# Designing an antibody against a DUF3805 protein

Our target is a DUF3805 domain-containing protein from a Gammaproteobacteria bacterium. The site spans several strands, a helical stretch and two acidic loops.

Target sequence: MKTFESNTWSINLPDDWDEEHDDEGVTLFNPHGSGALEISAVERDEVVDDGFLEFMAAEHLEAGAEPSEVEFGDFEGLEFGYGGDDDNYWREWYLRADNLMLYITYHCPLADEGGEDDEVDAILETLTLL

Starting antibody Fv: VH: QVQLQHSGGGLEQPGGSLRISCAASGFIYGFYSSSWVRQAPGKGLQWVSTISSITGELHYADSVRGRFTVSRDTSKNMVYLQMNSLRVEDTALYYCVKSRPRVAFWGQGTLVTVSS VL: DIQMTQSPATLSVSPGETVTLSCRASQSISRNLAWYRHKAGQAPMILVSGASTRASGAPARFSGSGYGTEFTLTITSLQSEDFAVYYCLQYLKSPRTFGQGTKVEVK

Every structure and binding outcome here is computed, not measured. Numbering runs sequentially along each chain, and residues without a heavy-chain or light-chain label are the target's. Each step modifies the parent sequence, our best design so far.

## Step 1

Problem: Would we expect heavy-chain Gly30 to Ser and Ser33 to Asn, with light-chain Lys93 to Gly, to weaken binding?

Solution: Yes, weaker binding is predicted, so the parent stays. Heavy-chain Asn33 gains a hydrogen bond to Glu24, but heavy-chain Gln1 and Phe27 lose theirs to Asp85, which may outweigh it.

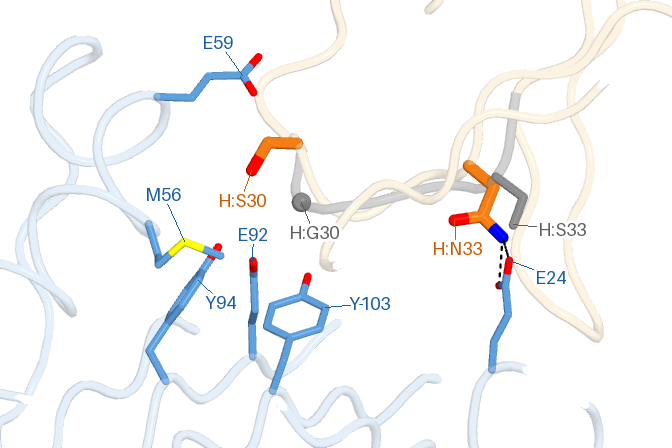
Heavy-chain Gly30 to Ser and Ser33 to Asn near target Glu24 and Glu59, with old side chains gray, new ones orange and target residues blue. In every panel, a dashed line is a polar contact in that particular model; only those that persist from model to model count as bonds in the text.

## Step 2

Problem: How would heavy-chain Phe31 to Met, with light-chain Arg31 to Leu and Thr53 to Pro, change engagement?

Solution: Predicted engagement weakens greatly, and we keep the parent. Neutral light-chain Leu31 cannot keep arginine's salt bridge to Asp18, one plausible cost. Heavy-chain Met31 holds Tyr103 but leaves Met56, while light-chain Pro53 settles against target Phe29.

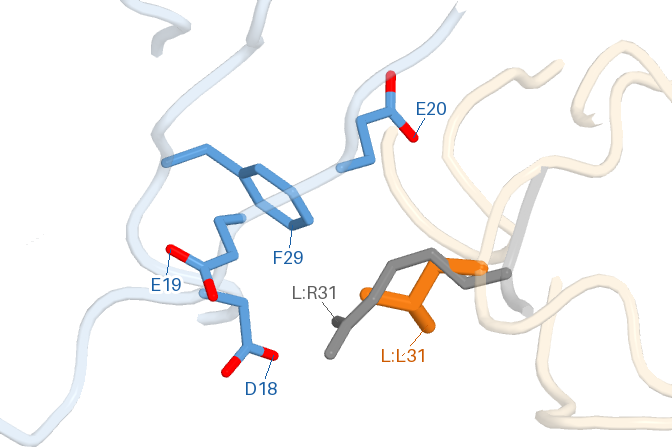
Light-chain Arg31 to Leu beside target Asp18, Glu20 and Phe29.

## Step 3

Problem: Can you tell me whether heavy-chain Pro101 to Ser, with light-chain Asn32 to Ser and Tyr91 to Lys, makes a weaker binder?

Solution: It is predicted to be stronger, in fact, and becomes the parent sequence. Heavy-chain Pro101 only rests against Glu38; serine adds hydrogen bonds to Thr27 and, through its backbone, Glu38. Its hydroxyl and free amide probably suit these polar strand residues. Light-chain Lys91 trades Glu20 contacts for a backbone bond with Asp23, while light-chain Ser32 preserves the bond to His21.

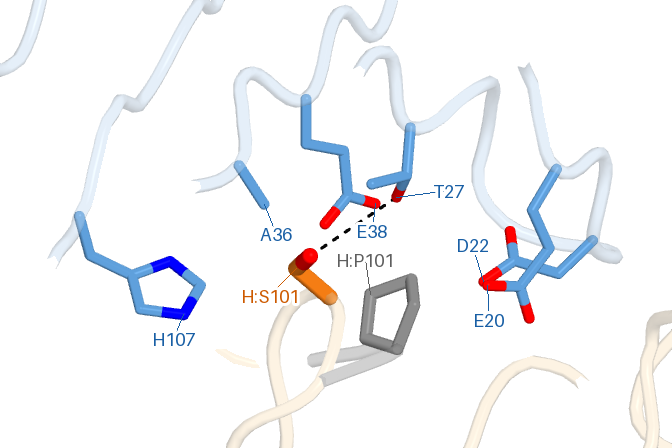
Heavy-chain Pro101 to Ser beside target Thr27 and Glu38.

## Step 4

Problem: Can we order heavy-chain Tyr29 to Phe, Phe31 to Leu and Arg102 to Tyr without expecting to lose binding?

Solution: Yes, predicted binding improves, and all three swaps carry forward. Heavy-chain Tyr102 replaces a salt bridge to Glu20 with a hydrogen bond, lies against Thr27 and Ala36, and bonds through its backbone to His107. Heavy-chain Leu31 shifts toward Trp90, Glu92 and Thr105, and heavy-chain Phe29 exchanges helix packing for a backbone bond to Glu59. We cannot credit any one swap.

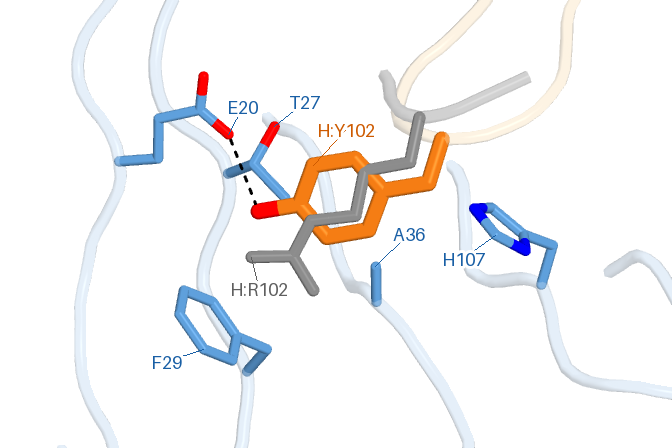
Heavy-chain Arg102 to Tyr among target Glu20, Thr27, Ala36 and His107.

## Step 5

Problem: If you try heavy-chain Tyr102 to His, with light-chain Leu92 to Ile and Ser94 to Ala, what do you anticipate?

Solution: A large predicted decline, so the parent stands. Heavy-chain His102 only grazes Glu20 and Thr27, perhaps because its ring is too small to span this patch. Light-chain Ile92 also loses a backbone bond with Asp23.

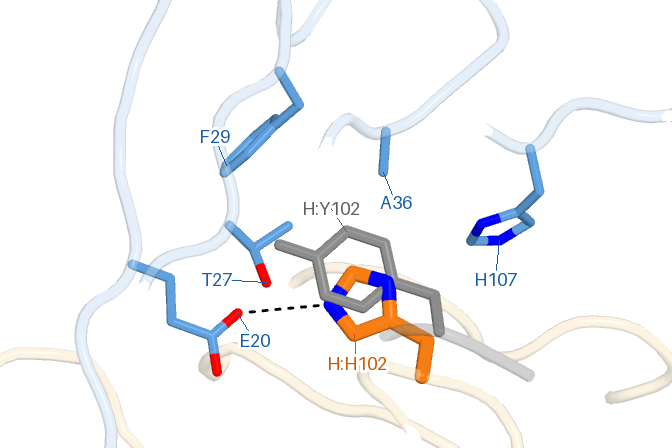
Heavy-chain Tyr102 to His near target Glu20 and Thr27.

## Step 6

Problem: Would we expect heavy-chain Ile28 to Pro, Ile54 to Leu and Tyr102 to Trp to reduce binding?

Solution: No, comparable binding is predicted, and the parent remains. Heavy-chain Trp102 keeps the Glu20 hydrogen bond and reaches target Phe29, while heavy-chain Leu54 adds Ser40 and Val42. Heavy-chain Pro28 exchanges Glu59 for Tyr82. Losses elsewhere, including heavy-chain Arg100's bond to Ser40, may offset the gains.

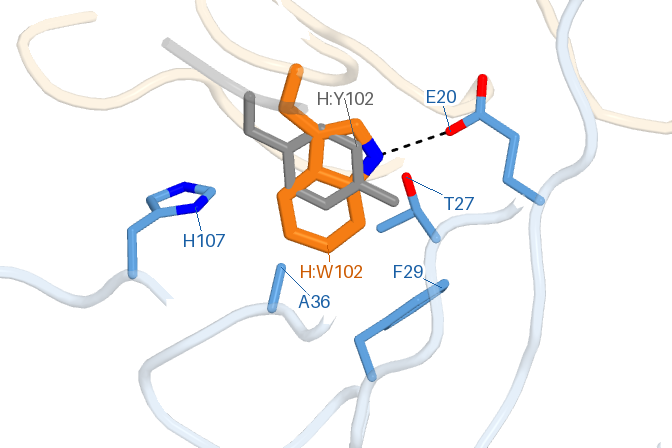
Heavy-chain Tyr102 to Trp beside target Glu20 and Phe29.

## Step 7

Problem: What do heavy-chain Ile28 to Thr, Ser101 to Pro and Tyr102 to Arg do to engagement?

Solution: They sharply weaken modelled engagement and are dropped. Heavy-chain Arg102 regains its Glu20 salt bridge but loses Thr27 and His107. Heavy-chain Pro101 gives up hydrogen bonds to Glu38, and heavy-chain Thr28 leaves the helix. One charge pair apparently cannot repay all that.

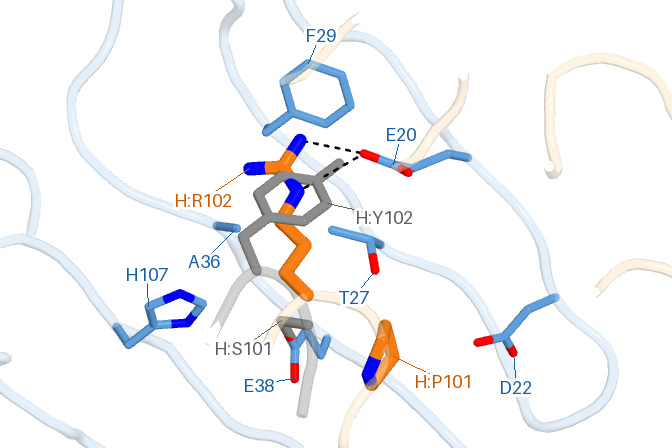
Heavy-chain Tyr102 to Arg and Ser101 to Pro near target Glu20 and Glu38.

## Step 8

Problem: Might you tell me whether heavy-chain Ser33 to Asn and Ser101 to Leu, with light-chain Arg96 to Asn, give a weaker binder?

Solution: Yes, far weaker by prediction; we retain the parent. Light-chain Asn96 offers a hydrogen bond to Asp23 where arginine forms salt bridges with both Asp23 and Glu24. Heavy-chain Asn33 and Leu101 touch Glu24 and Glu38 without the serines' hydrogen bonds, probably leaving those acids poorly partnered.

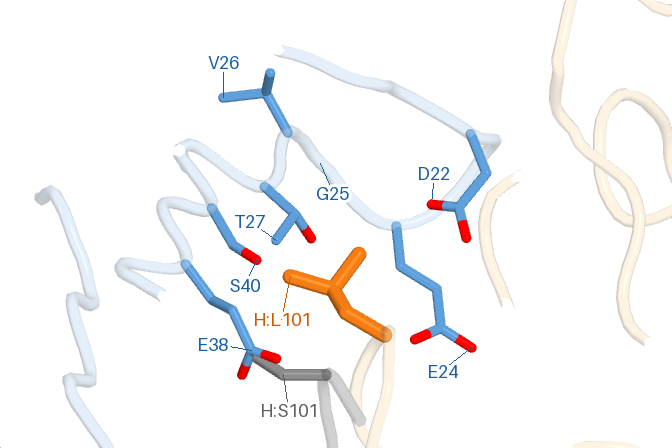
Heavy-chain Ser101 to Leu near target Thr27 and Glu38.

## Step 9

Problem: Can we order heavy-chain Phe105 to Val, with light-chain Ser32 to Gly and Arg96 to Ala, without worrying about binding?

Solution: No, predicted binding drops steeply, so the parent stays. All three side chains shrink. Heavy-chain Val105 loses Asp86, light-chain Gly32 loses the bond to His21, and light-chain Ala96 forfeits both salt bridges.

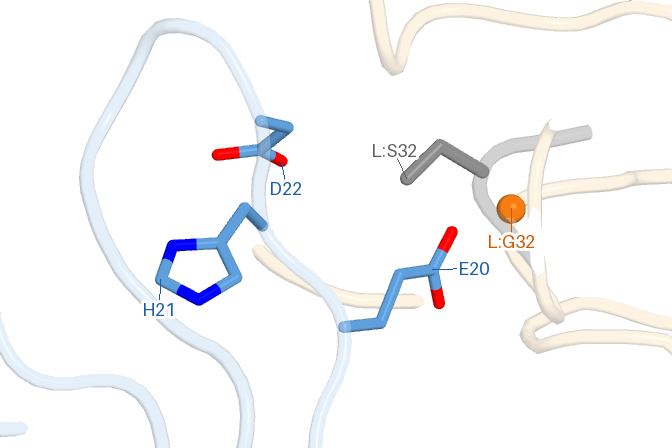
Light-chain Ser32 to Gly beside target Glu20 and His21.

## Step 10

Problem: What would you anticipate from heavy-chain Tyr32 to Trp, Ile54 to Leu and Tyr102 to Trp?

Solution: A predicted improvement, giving a new parent sequence. Heavy-chain Leu54 leaves Met56 but spreads across Ser40, Ala41, Val42, Met101 and Tyr103. Heavy-chain Trp102 adds target Phe29 while still bonding to Glu20. Step 6 shares both swaps, so the difference lies in adding heavy-chain Trp32, keeping heavy-chain Ile28, or both. Heavy-chain Trp32 stays against Trp90 and loses a bond to Asp86, so its own contacts do not explain the gain.

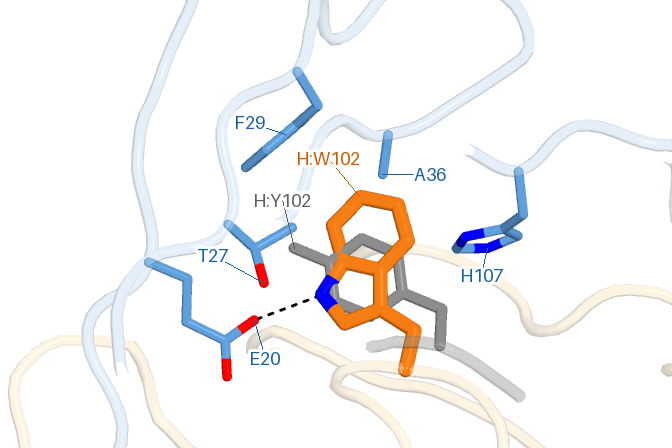
Heavy-chain Tyr102 to Trp among target Glu20, Phe29 and His107.

## Step 11

Problem: Would we expect poorer binding from heavy-chain Leu31 to Ala and Ser33 to His, with light-chain Lys91 to Arg?

Solution: Yes, weaker binding is predicted, and the parent holds. Light-chain Arg91 adds salt bridges to Glu20 and Asp22. However, the short heavy-chain Ala31 loses Met56 and Tyr94, and heavy-chain His33 loses the Glu24 hydrogen bond. These losses may matter more.

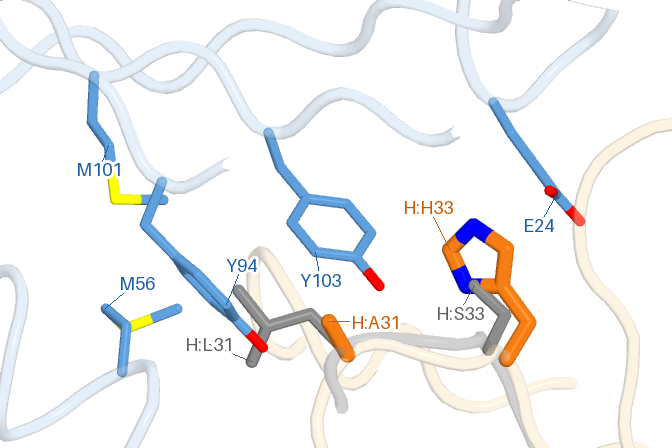
Heavy-chain Leu31 to Ala and Ser33 to His near target Glu24, Met56 and Tyr94.

## Step 12

Problem: How would heavy-chain Phe29 to Arg and Leu54 to Gln, with light-chain Lys93 to His, alter engagement?

Solution: Computed engagement is much weaker, and we discard the swaps. Polar heavy-chain Gln54 leaves the hydrophobic patch for Asp23 and Glu24, and heavy-chain Arg29 loses the Glu59 bond. The whole antibody sits differently, making individual causes uncertain.

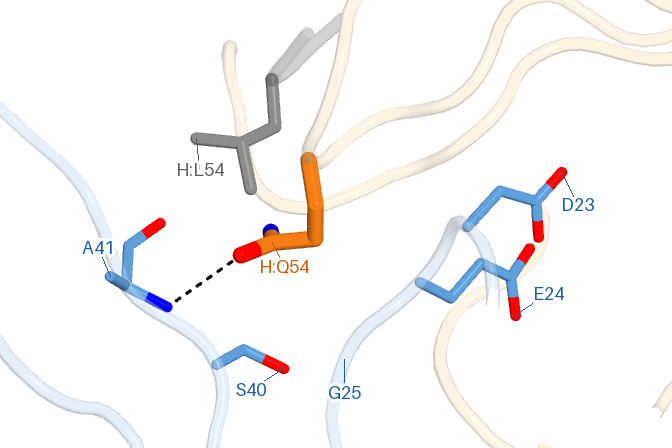
Heavy-chain Leu54 to Gln near target Asp23, Glu24 and Ser40, with the old binder laid onto the new pose.

## Step 13

Problem: Could you say whether heavy-chain Leu31 to Phe and Val103 to Ile, with light-chain Lys91 to Tyr, weaken the binder?

Solution: Yes, greatly, according to the prediction; the parent remains. Both heavy-chain replacements keep their partners, and light-chain Tyr91 adds Glu20 and Asp22. Contacts with Asp85, Glu59 and Met101 slip elsewhere, but they do not clearly explain so large a fall.

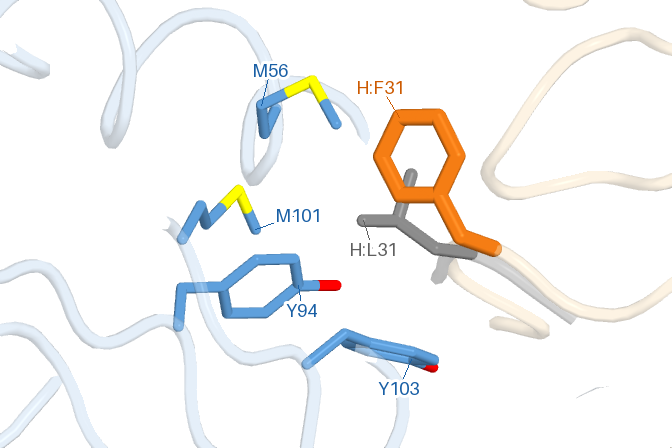
Heavy-chain Leu31 to Phe beside target Met56 and Tyr103.

## Step 14

Problem: Can we order heavy-chain Ile28 to His and Arg100 to Tyr, with light-chain Arg96 to Tyr, and expect to keep binding?

Solution: No, predicted binding falls a long way, and the parent stands. Heavy-chain His28 keeps the helix contacts, but heavy-chain Tyr100 loses hydrogen bonds to Glu38 and Thr105. Light-chain Tyr96 loses both salt bridges, as in steps 8 and 9, suggesting that charge matters there.

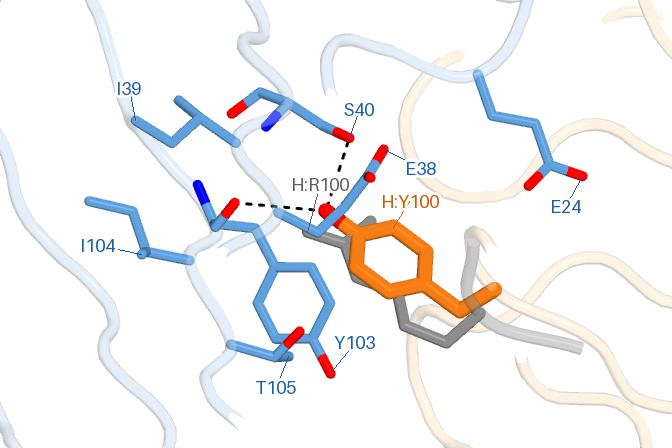
Heavy-chain Arg100 to Tyr among target Glu38, Ser40, Tyr103 and Thr105.

## What this target wants

The best design comes from step 10, includes the swaps of steps 3 and 4, and is predicted to bind far better than the start.

Final sequence: VH: QVQLQHSGGGLEQPGGSLRISCAASGFIFGLWSSSWVRQAPGKGLQWVSTISSLTGELHYADSVRGRFTVSRDTSKNMVYLQMNSLRVEDTALYYCVKSRSWVAFWGQGTLVTVSS VL: DIQMTQSPATLSVSPGETVTLSCRASQSISRSLAWYRHKAGQAPMILVSGASTRASGAPARFSGSGYGTEFTLTITSLQSEDFAVYYCLQKLKSPRTFGQGTKVEVK

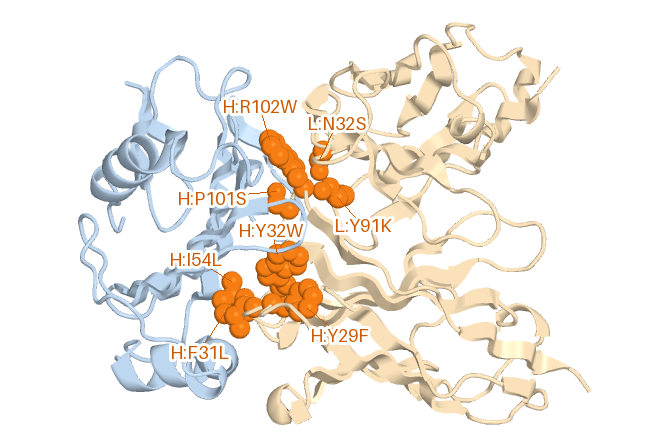
The final complex, with the target pale blue, the binder pale orange and side chains that differ from the start as orange spheres.

Because swaps come in groups, preferences at single positions are inferences. Over the strands, the predictions favor heavy-chain Arg100 and Ser101 for hydrogen bonding, then a large aromatic donor, Trp or Tyr, at heavy-chain 102. They favor leucines at heavy-chain 31 and 54 around target Tyr103, heavy-chain Trp32 against target Trp90, and heavy-chain Ile28 on the helix. At target Asp23 and Glu24, they favor positively charged light-chain Arg96 and small, polar heavy-chain Ser33.

They disfavor neutralizing light-chain Arg96, enlarging heavy-chain Ser33, making heavy-chain 54 polar, or placing His or Arg at heavy-chain 102. Acidic as this target is, an extra salt bridge does not appear to repay lost packing and hydrogen bonds.